# Side-chain substitutions in a minibinder directed at CsrA

The target is the translational regulator CsrA from Bacillales, an RNA-binding protein. Its binding site for this design lies mainly along two helical stretches in the C-terminal half of the sequence, together with the adjoining loops. The binder is an 86-residue miniprotein with three helices.

Target sequence: MLILSRKKGQSIIINNNIEIVISSIDGDQVKVGINAPIEVNILRKEVYDAVQESNRQALRTSMNLEELKKWSNMEK

Starting binder sequence: SLEELPEKTKKMYIMLRDALLNYKETGGSINEFKEFVRDFALFGRRVLKKIRREGTPDQAYDFKMMLKFYVEKEWELVEEIEKAEQ

The two are predicted to dock like this:
């Protein structure tokens, strides 16, 4: 694991095209600015983990077509 | 409640994803599933608008990214089904 020390207002460059800026340091909170190309996905780790968990949940209701039809008709 | 909407969206995603993964067993048509994906995306956008009005910018951004990944996965599965049927 690489560890780099940065002060407020300093940056890290990744792959020549991603910049991470330390925007503020206030006690136990750090605000981070990220400049990256549009194709780079940027998520909080907690959000990423939630998405991955949703994709790993076991199938028990593969025959939910009728529930999908009901839901689809209600949301139109 | 505002906290329930992302959970409802997740549950609908899992149901749609599971149905797509088991497409042959569902008895549905691919055109029906395309409609379900479009309806899911529209629902997700309505939830996002509500979070923008009633939540924080962080909550709105997080939900937007979750929705993006869900919809992308759903379309990926639809494309796989279409290729297998050609």
């Amino acid at each position: 694991m690489l560890i780099l020390s940065r002060k407020k207002g300093q940056s890290i460059i990744i792959n020549n095209n991603i910049e991470i800026v330390i925007s503020s340091i206030d006690g136990d909170q750090v605000k981070v600015g990220i400049n990256a190309p549009i194709e780079v996905n940027i998520l909080r780790k907690e959000v990423y983990d939630a998405v991955q968990e949703s994709n790993r949940q076991a199938l028990r209701t593969s025959m939910n077509l009728e529930e999908l039809k009901k839901w689809s008709n209600m949301e139109k | 409640s505002l906290e329930e909407l992302p959970e409802k969206t997740k549950k609908m995603y899992i149901m749609l994803r599971d149905a797509l993964l088991n497409y042959k067993e569902t008895g549905g048509s691919i055109n029906e599933f395309k409609e379900f994906v479009r309806d899911f995306a529209l629902f997700g956008r309505r939830v996002l608008k509500k979070i923008r009005r009633e939540g924080t910018p962080d909550q709105a951004y997080d939900f937007k990214m979750m929705l993006k990944f869900y919809v992308e996965k759903e379309w990926e599965l639809v494309e796989e089904i279409e290729k297998a049927e050609q």

In the starting complex, binder helix 1 contacts the target from S54 to W71, helix 2 covers target L65 to K76, and helix 3 meets target N41 to S54. All structures and changes in binding described here are computational predictions, and none has been verified experimentally. Each candidate is made from, and compared with, the template, meaning the best design up to that point.

## F33M/Y70H

The F33M/Y70H candidate is far inferior to the starting design by the score. In the template, binder F33 in helix 2 rests against target L65, while binder Y70 in helix 3 lies on target V51 and S54 and hydrogen bonds to the serine. The candidate cannot be placed reliably on the target, so its contacts are unknown and neither substitution can be singled out. Both are discarded.

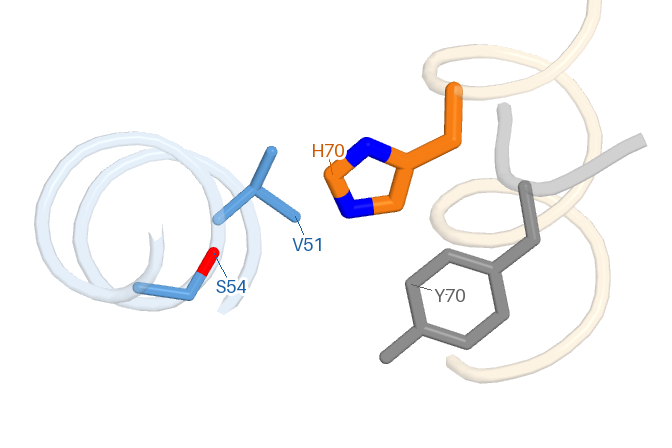
Binder substitution Y70H, with the old side chain in gray, the new one in orange, and target V51 and S54 in blue. Dashes in these pictures mark polar contacts in a single prediction; the text follows the consensus of the predictions, so the two can differ.

## F40M/F69N

Combining F40M with F69N is predicted to impair binding severely, and the template is unchanged. Binder F40 in helix 2 ordinarily meets target W71, and binder F69 in helix 3 contacts target N41, L43 and V51. No dependable model of the new complex emerges. Removing two aromatic rings from largely nonpolar surroundings is a plausible cause, although their separate contributions are unresolved.

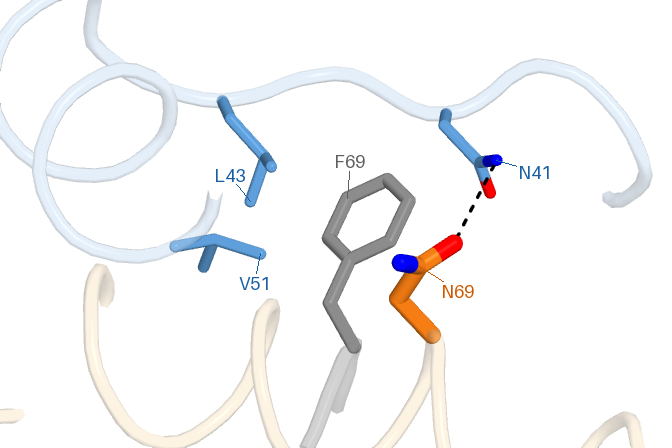
Binder substitution F69N beside target N41, L43 and V51.

## D18N

D18N is expected to enhance affinity. The original aspartate in helix 1 only grazes target A58, L59, T61 and S62, whereas the asparagine settles against A58. Binder A19 and L21 gain contacts with target M63 and A58, respectively, while binder M66 loses target V47. A neutral amide may be easier than a carboxylate to shield from water along this uncharged stretch. The candidate becomes the template.

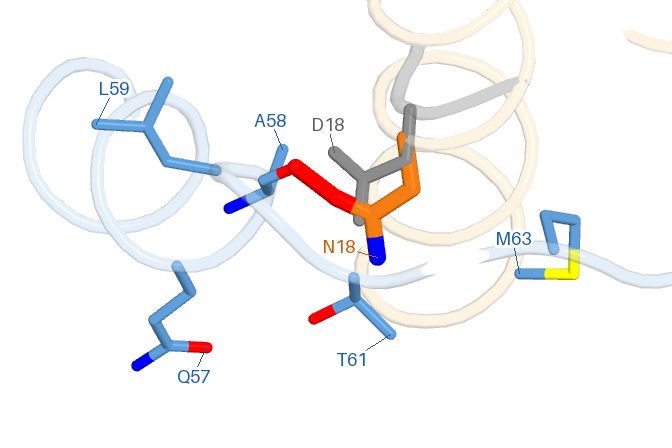
Binder substitution D18N among target Q57, A58, L59, T61 and M63.

## M15W

The M15W candidate outperforms the template in silico and replaces it. Methionine at this helix 1 position contacts target M63, E67 and L68, yet the tryptophan merely brushes target T61. Elsewhere, binder I14 reaches T61, binder E35 gains a salt bridge to target K76, and binder A19 parts from target M63. The tryptophan's own contacts do not explain the improvement.

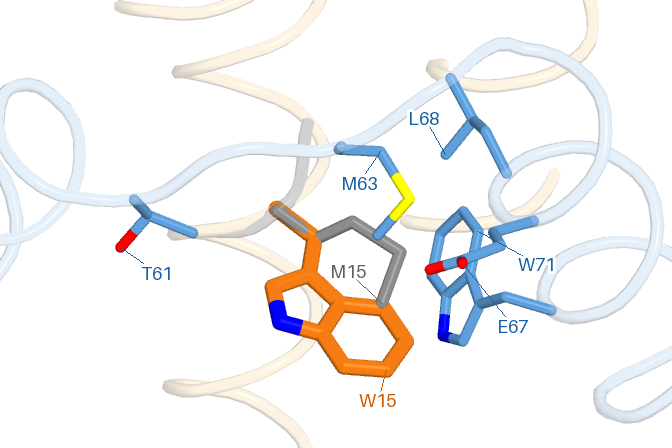
Binder substitution M15W with target T61, M63, E67, L68 and W71.

## G28L/F69L

Together, G28L and F69L are computed to be favorable. Binder G28, in the loop between helices 1 and 2, has no persistent contact, but leucine there reaches target L65 and K69, and nearby binder T26 also meets L65. In helix 3, binder L69 keeps the phenylalanine's contact with target V51 while giving up N41 and L43. Added nonpolar coverage at the loop could account for the gain, but neither substitution is tested alone. Both join M15W and D18N in the template.

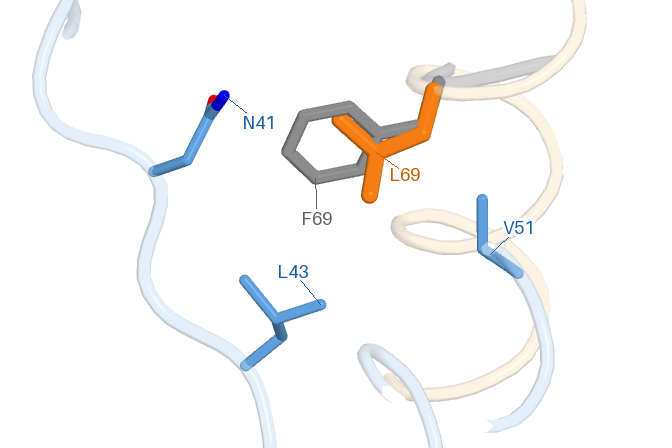
Binder substitution F69L near target N41, L43 and V51.

## L21K/E35D

L21K/E35D is expected to reduce affinity and is not retained. Lysine at binder position 21, in helix 1, still contacts target L59, but brings a charge to what was a pairing of two leucines. In helix 2, shortening binder E35 to aspartate removes its salt bridge with target K76 and leaves no stable contact. On this comparison alone, either change could be responsible.

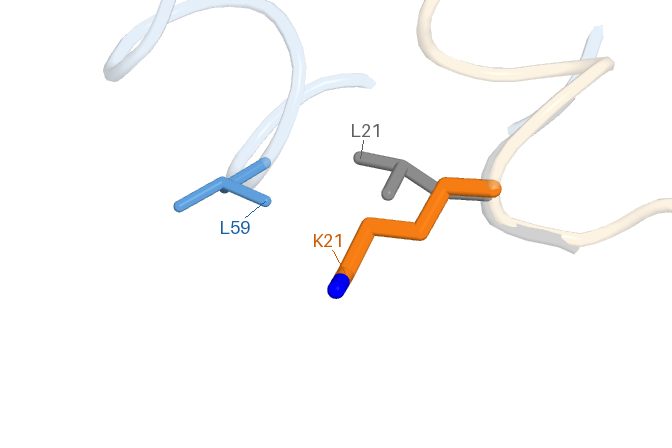
Binder substitution L21K next to target L59.

## D62W

With D62W, the design underperforms in silico by a wide margin, so the aspartate stays. Binder D62 in helix 3 lies against target R44 and V47 and forms a salt bridge with the arginine. The candidate yields no trustworthy bound arrangement. Tryptophan both removes the charge and adds considerable bulk, and either effect might disturb this end of the interface.

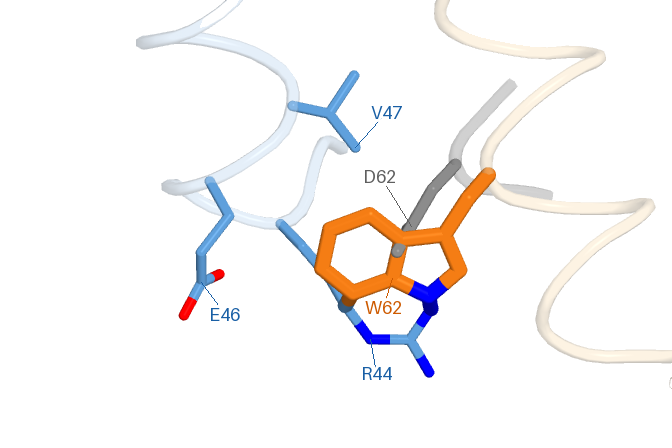
Binder substitution D62W with target R44, E46 and V47.

## K73N

K73N is predicted to leave binding essentially unchanged and is not carried forward. The helix 3 lysine makes only glancing contact with target N55, and the asparagine is similarly marginal to target V51 and N55. Neither side chain appears to contribute much to the interface.

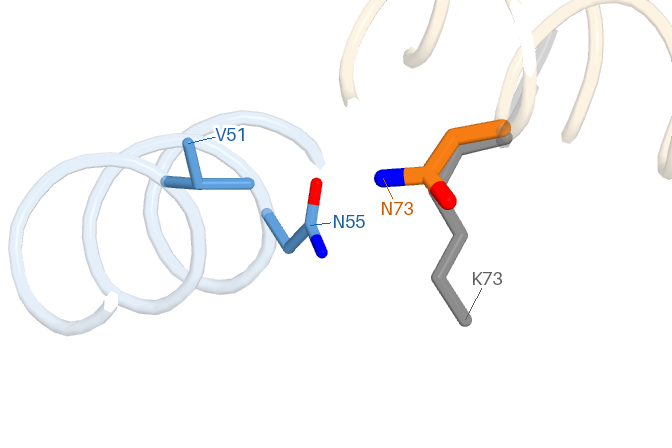
Binder substitution K73N near target V51 and N55.

## L16M

By the score, L16M is comparable to the template, which keeps its leucine. Both side chains at this helix 1 position contact target L68, and methionine also extends to target W71. One flexible hydrophobic residue seems able to stand in for the other, with no evident benefit from the extra contact.

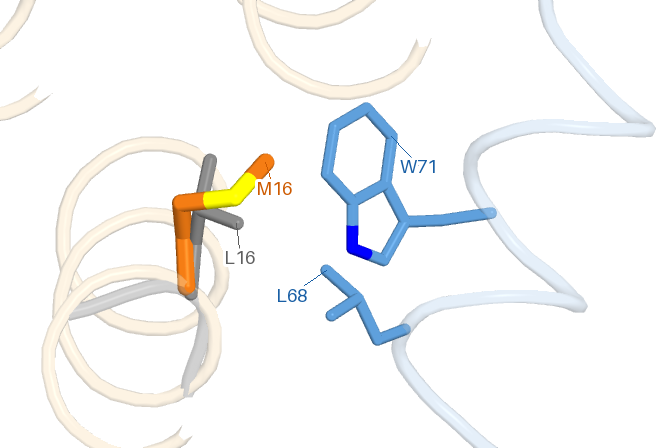
Binder substitution L16M beside target L68 and W71.

## N18K/Y70F

The pair N18K/Y70F is computed to be unfavorable and is set aside. In the current template, binder N18 nestles against target A58 and T61 and hydrogen bonds to the backbone of both. Lysine instead bonds to the backbone of target L59 and T61 and lies against T61 and M63. Binder F70 preserves the tyrosine's packing with target V51 and S54 but lacks its hydrogen bond, and binder T26 loses target L65. This candidate does not distinguish the effect of a longer, charged side chain from that of the missing hydroxyl.

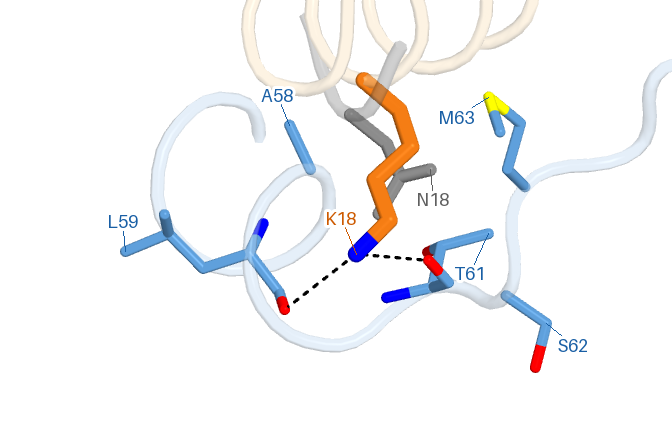
Binder substitution N18K among target A58, L59, T61, S62 and M63.

## D39E/D62G

A large reduction in affinity is expected from D39E/D62G, and the template stands. Binder D39 in helix 2 normally sits against target W71 and K76 and hydrogen bonds to S72, while binder D62 pairs with target R44. The candidate's binding geometry is too uncertain to interpret. Glutamate may misplace the carboxylate, and glycine both forfeits the salt bridge and tends to destabilize helices, so both are possible causes.

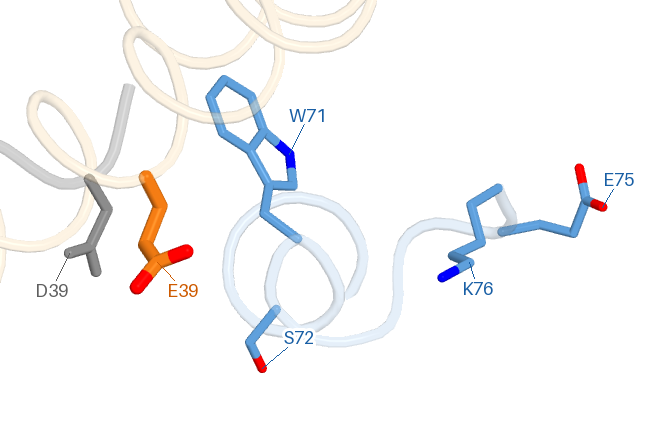
Binder substitution D39E with target W71, S72, E75 and K76.

## N18L

N18L is predicted to impair binding greatly and is rejected. Leucine maintains contact with target T61 but loses the packing against target A58 and the hydrogen bonds to both residues' backbones. Because leucine and asparagine are broadly similar in size, the result suggests that this segment of target backbone needs a polar partner.

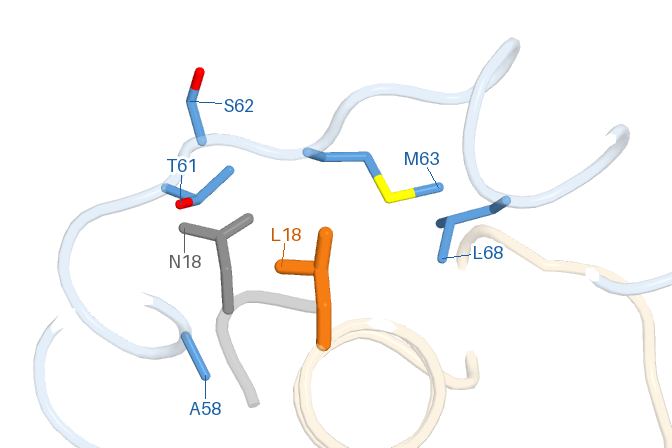
Binder substitution N18L near target A58, T61, S62, M63 and L68.

## Y70F

On its own, Y70F performs about as well as the template in silico and is not adopted. The ring still lies on target V51 and S54, without the hydrogen bond to S54, and binder E35 adds packing against target K76. The hydroxyl therefore seems dispensable, which points to N18K as the likelier liability in N18K/Y70F.

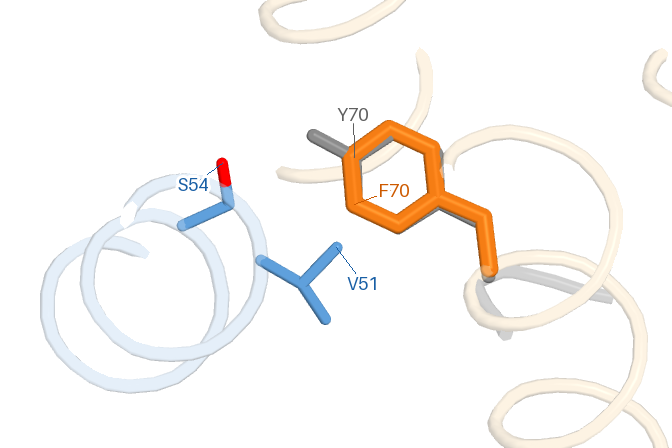
Binder substitution Y70F beside target V51 and S54.

## D39F/K68Y

D39F/K68Y is computed to be strongly unfavorable, and neither substitution is kept. Phenylalanine at binder position 39 contacts target W71, S72 and M74, but lacks the aspartate's hydrogen bond to S72 and its contact with K76. In helix 3, binder K68 hydrogen bonds to target N41, which the tyrosine scarcely reaches. Binder W15 also shifts from target N64 to W71, while binder F43 loses W71. Lost polar interactions and rearrangement around the target tryptophan may both matter, and the cost cannot be assigned to one position.

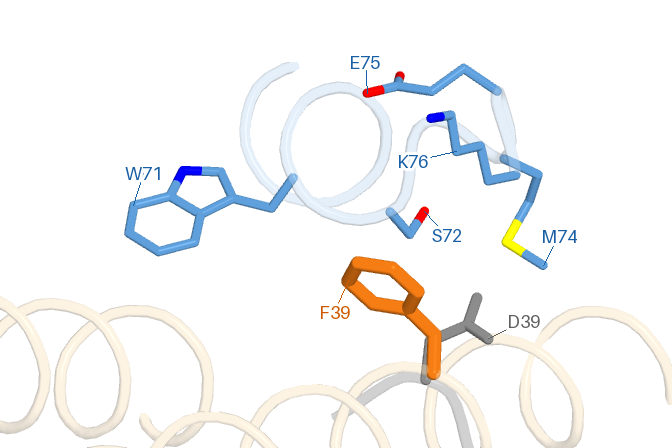
Binder substitution D39F among target W71, S72, M74, E75 and K76.

## N18S/E35Q

Little change in affinity is expected for N18S/E35Q, and the template remains in place. Binder S18 retains a hydrogen bond to the backbone of target T61, though not the asparagine's other contacts, and binder Q35 no longer engages target K76. Binder A19 and L21 pick up target M63 and A58, respectively, as binder W15 loses target N64. A small, neutral hydrogen-bonding residue apparently suffices at position 18, perhaps helped by the added packing of its neighbors.

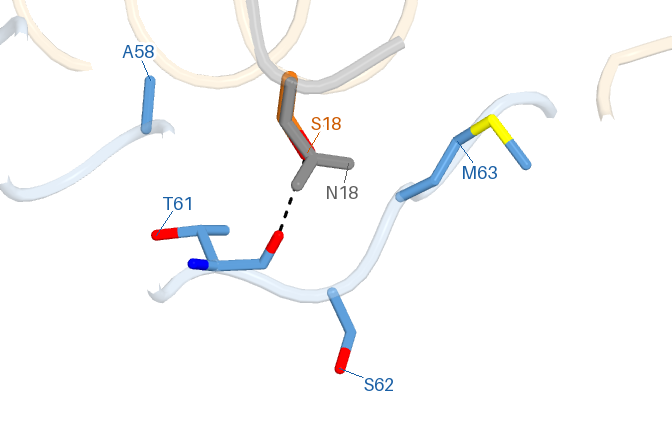
Binder substitution N18S with target A58, T61, S62 and M63.

## K8E/E35D

The K8E/E35D candidate is roughly level with the template by the score and does not replace it. Binder K8 in helix 1 only skims target W71, and glutamate there finds no lasting partner. Binder D35 again lacks the salt bridge to target K76. Unless the two changes offset each other, that bridge matters little, making L21K the more probable source of the loss in L21K/E35D.

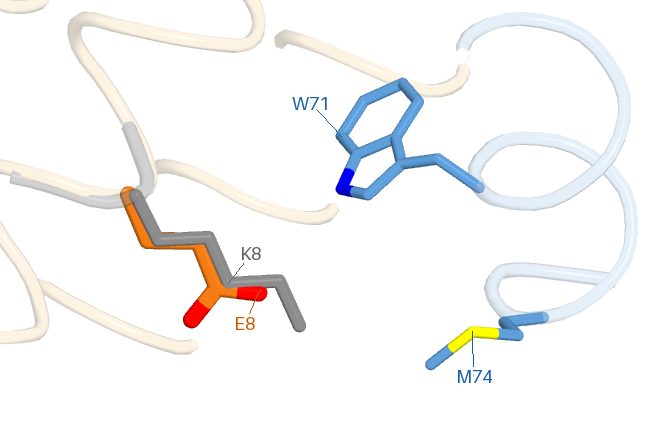
Binder substitution K8E near target W71 and M74.

## E35Q

E35Q alone is computed to be neutral, so the template keeps its glutamate. The salt bridge with target K76 gives way to a faint contact from glutamine. This isolates the charge at binder position 35 and supports the view that it contributes little, as is common when water competes for an ion pair.

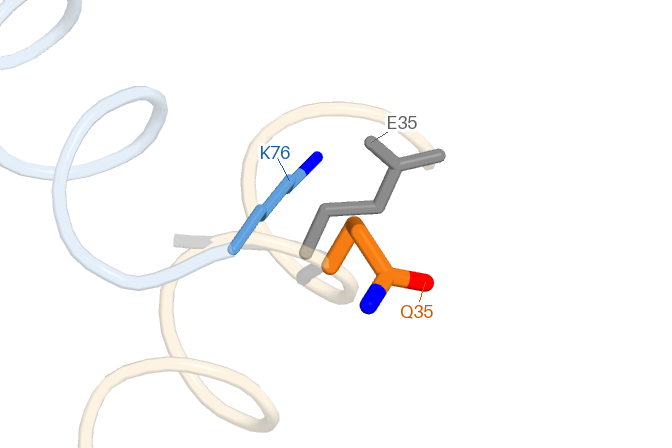
Binder substitution E35Q next to target K76.

## D58E

D58E is predicted neither to improve nor to impair binding appreciably, and it is not incorporated. Glutamate at this helix 3 position still rests against target R44 but does not reproduce the aspartate's salt bridge. Binder D62 also pairs with that arginine, which may explain the tolerance.

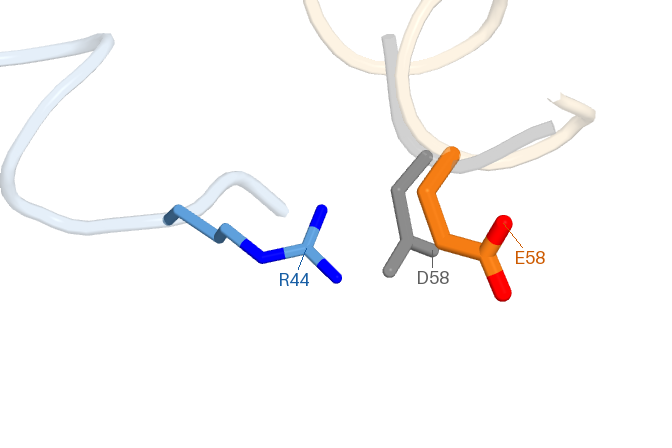
Binder substitution D58E beside target R44.

## M15W/D18N/G28L/F69L

The best design in the series carries M15W/D18N/G28L/F69L. It is far superior to the starting design by the score, and its interface is modelled with confidence. In this complex, binder W15 lies against target N64 and E67, and binder N22 and T26 both contact target M63.

Final binder sequence: SLEELPEKTKKMYIWLRNALLNYKETGLSINEFKEFVRDFALFGRRVLKKIRREGTPDQAYDFKMMLKLYVEKEWELVEEIEKAEQ

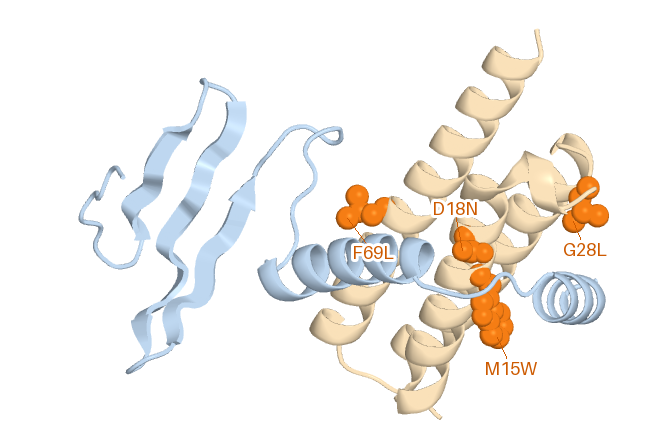
The whole final complex, with the target in pale blue, the binder in pale orange, and side chains that differ from the start as orange spheres.

## What the predictions favor in a CsrA binder

The predictions favor broad nonpolar coverage of the target helices. Binder L16 and F36 cover target L68, binder M12, F40 and F43 surround target W71, and binder L21 meets target L59. Position 16 accepts leucine or methionine, and position 70 accepts tyrosine or phenylalanine against target V51 and S54. Tryptophan is preferred to methionine at position 15, and leucines at positions 28 and 69 are favored as a pair.

Among the polar positions, the clearest preference is for a small, neutral hydrogen-bonding residue, asparagine or serine, at binder position 18, facing the target backbone near T61. Aspartate is best preserved at binder position 62, opposite target R44, and probably at position 39, opposite target S72, although the latter is varied only in pairs. Binder positions 8, 35, 58 and 73 appear tolerant of the substitutions examined.

The predictions argue against leucine, aspartate and probably lysine at binder position 18, against tryptophan at 62, and probably against lysine at 21. The combinations F33M/Y70H, F40M/F69N, D39E/D62G and D39F/K68Y are also best avoided, which suggests caution in trading away aromatic packing or altering the short acidic side chains at positions 39 and 62.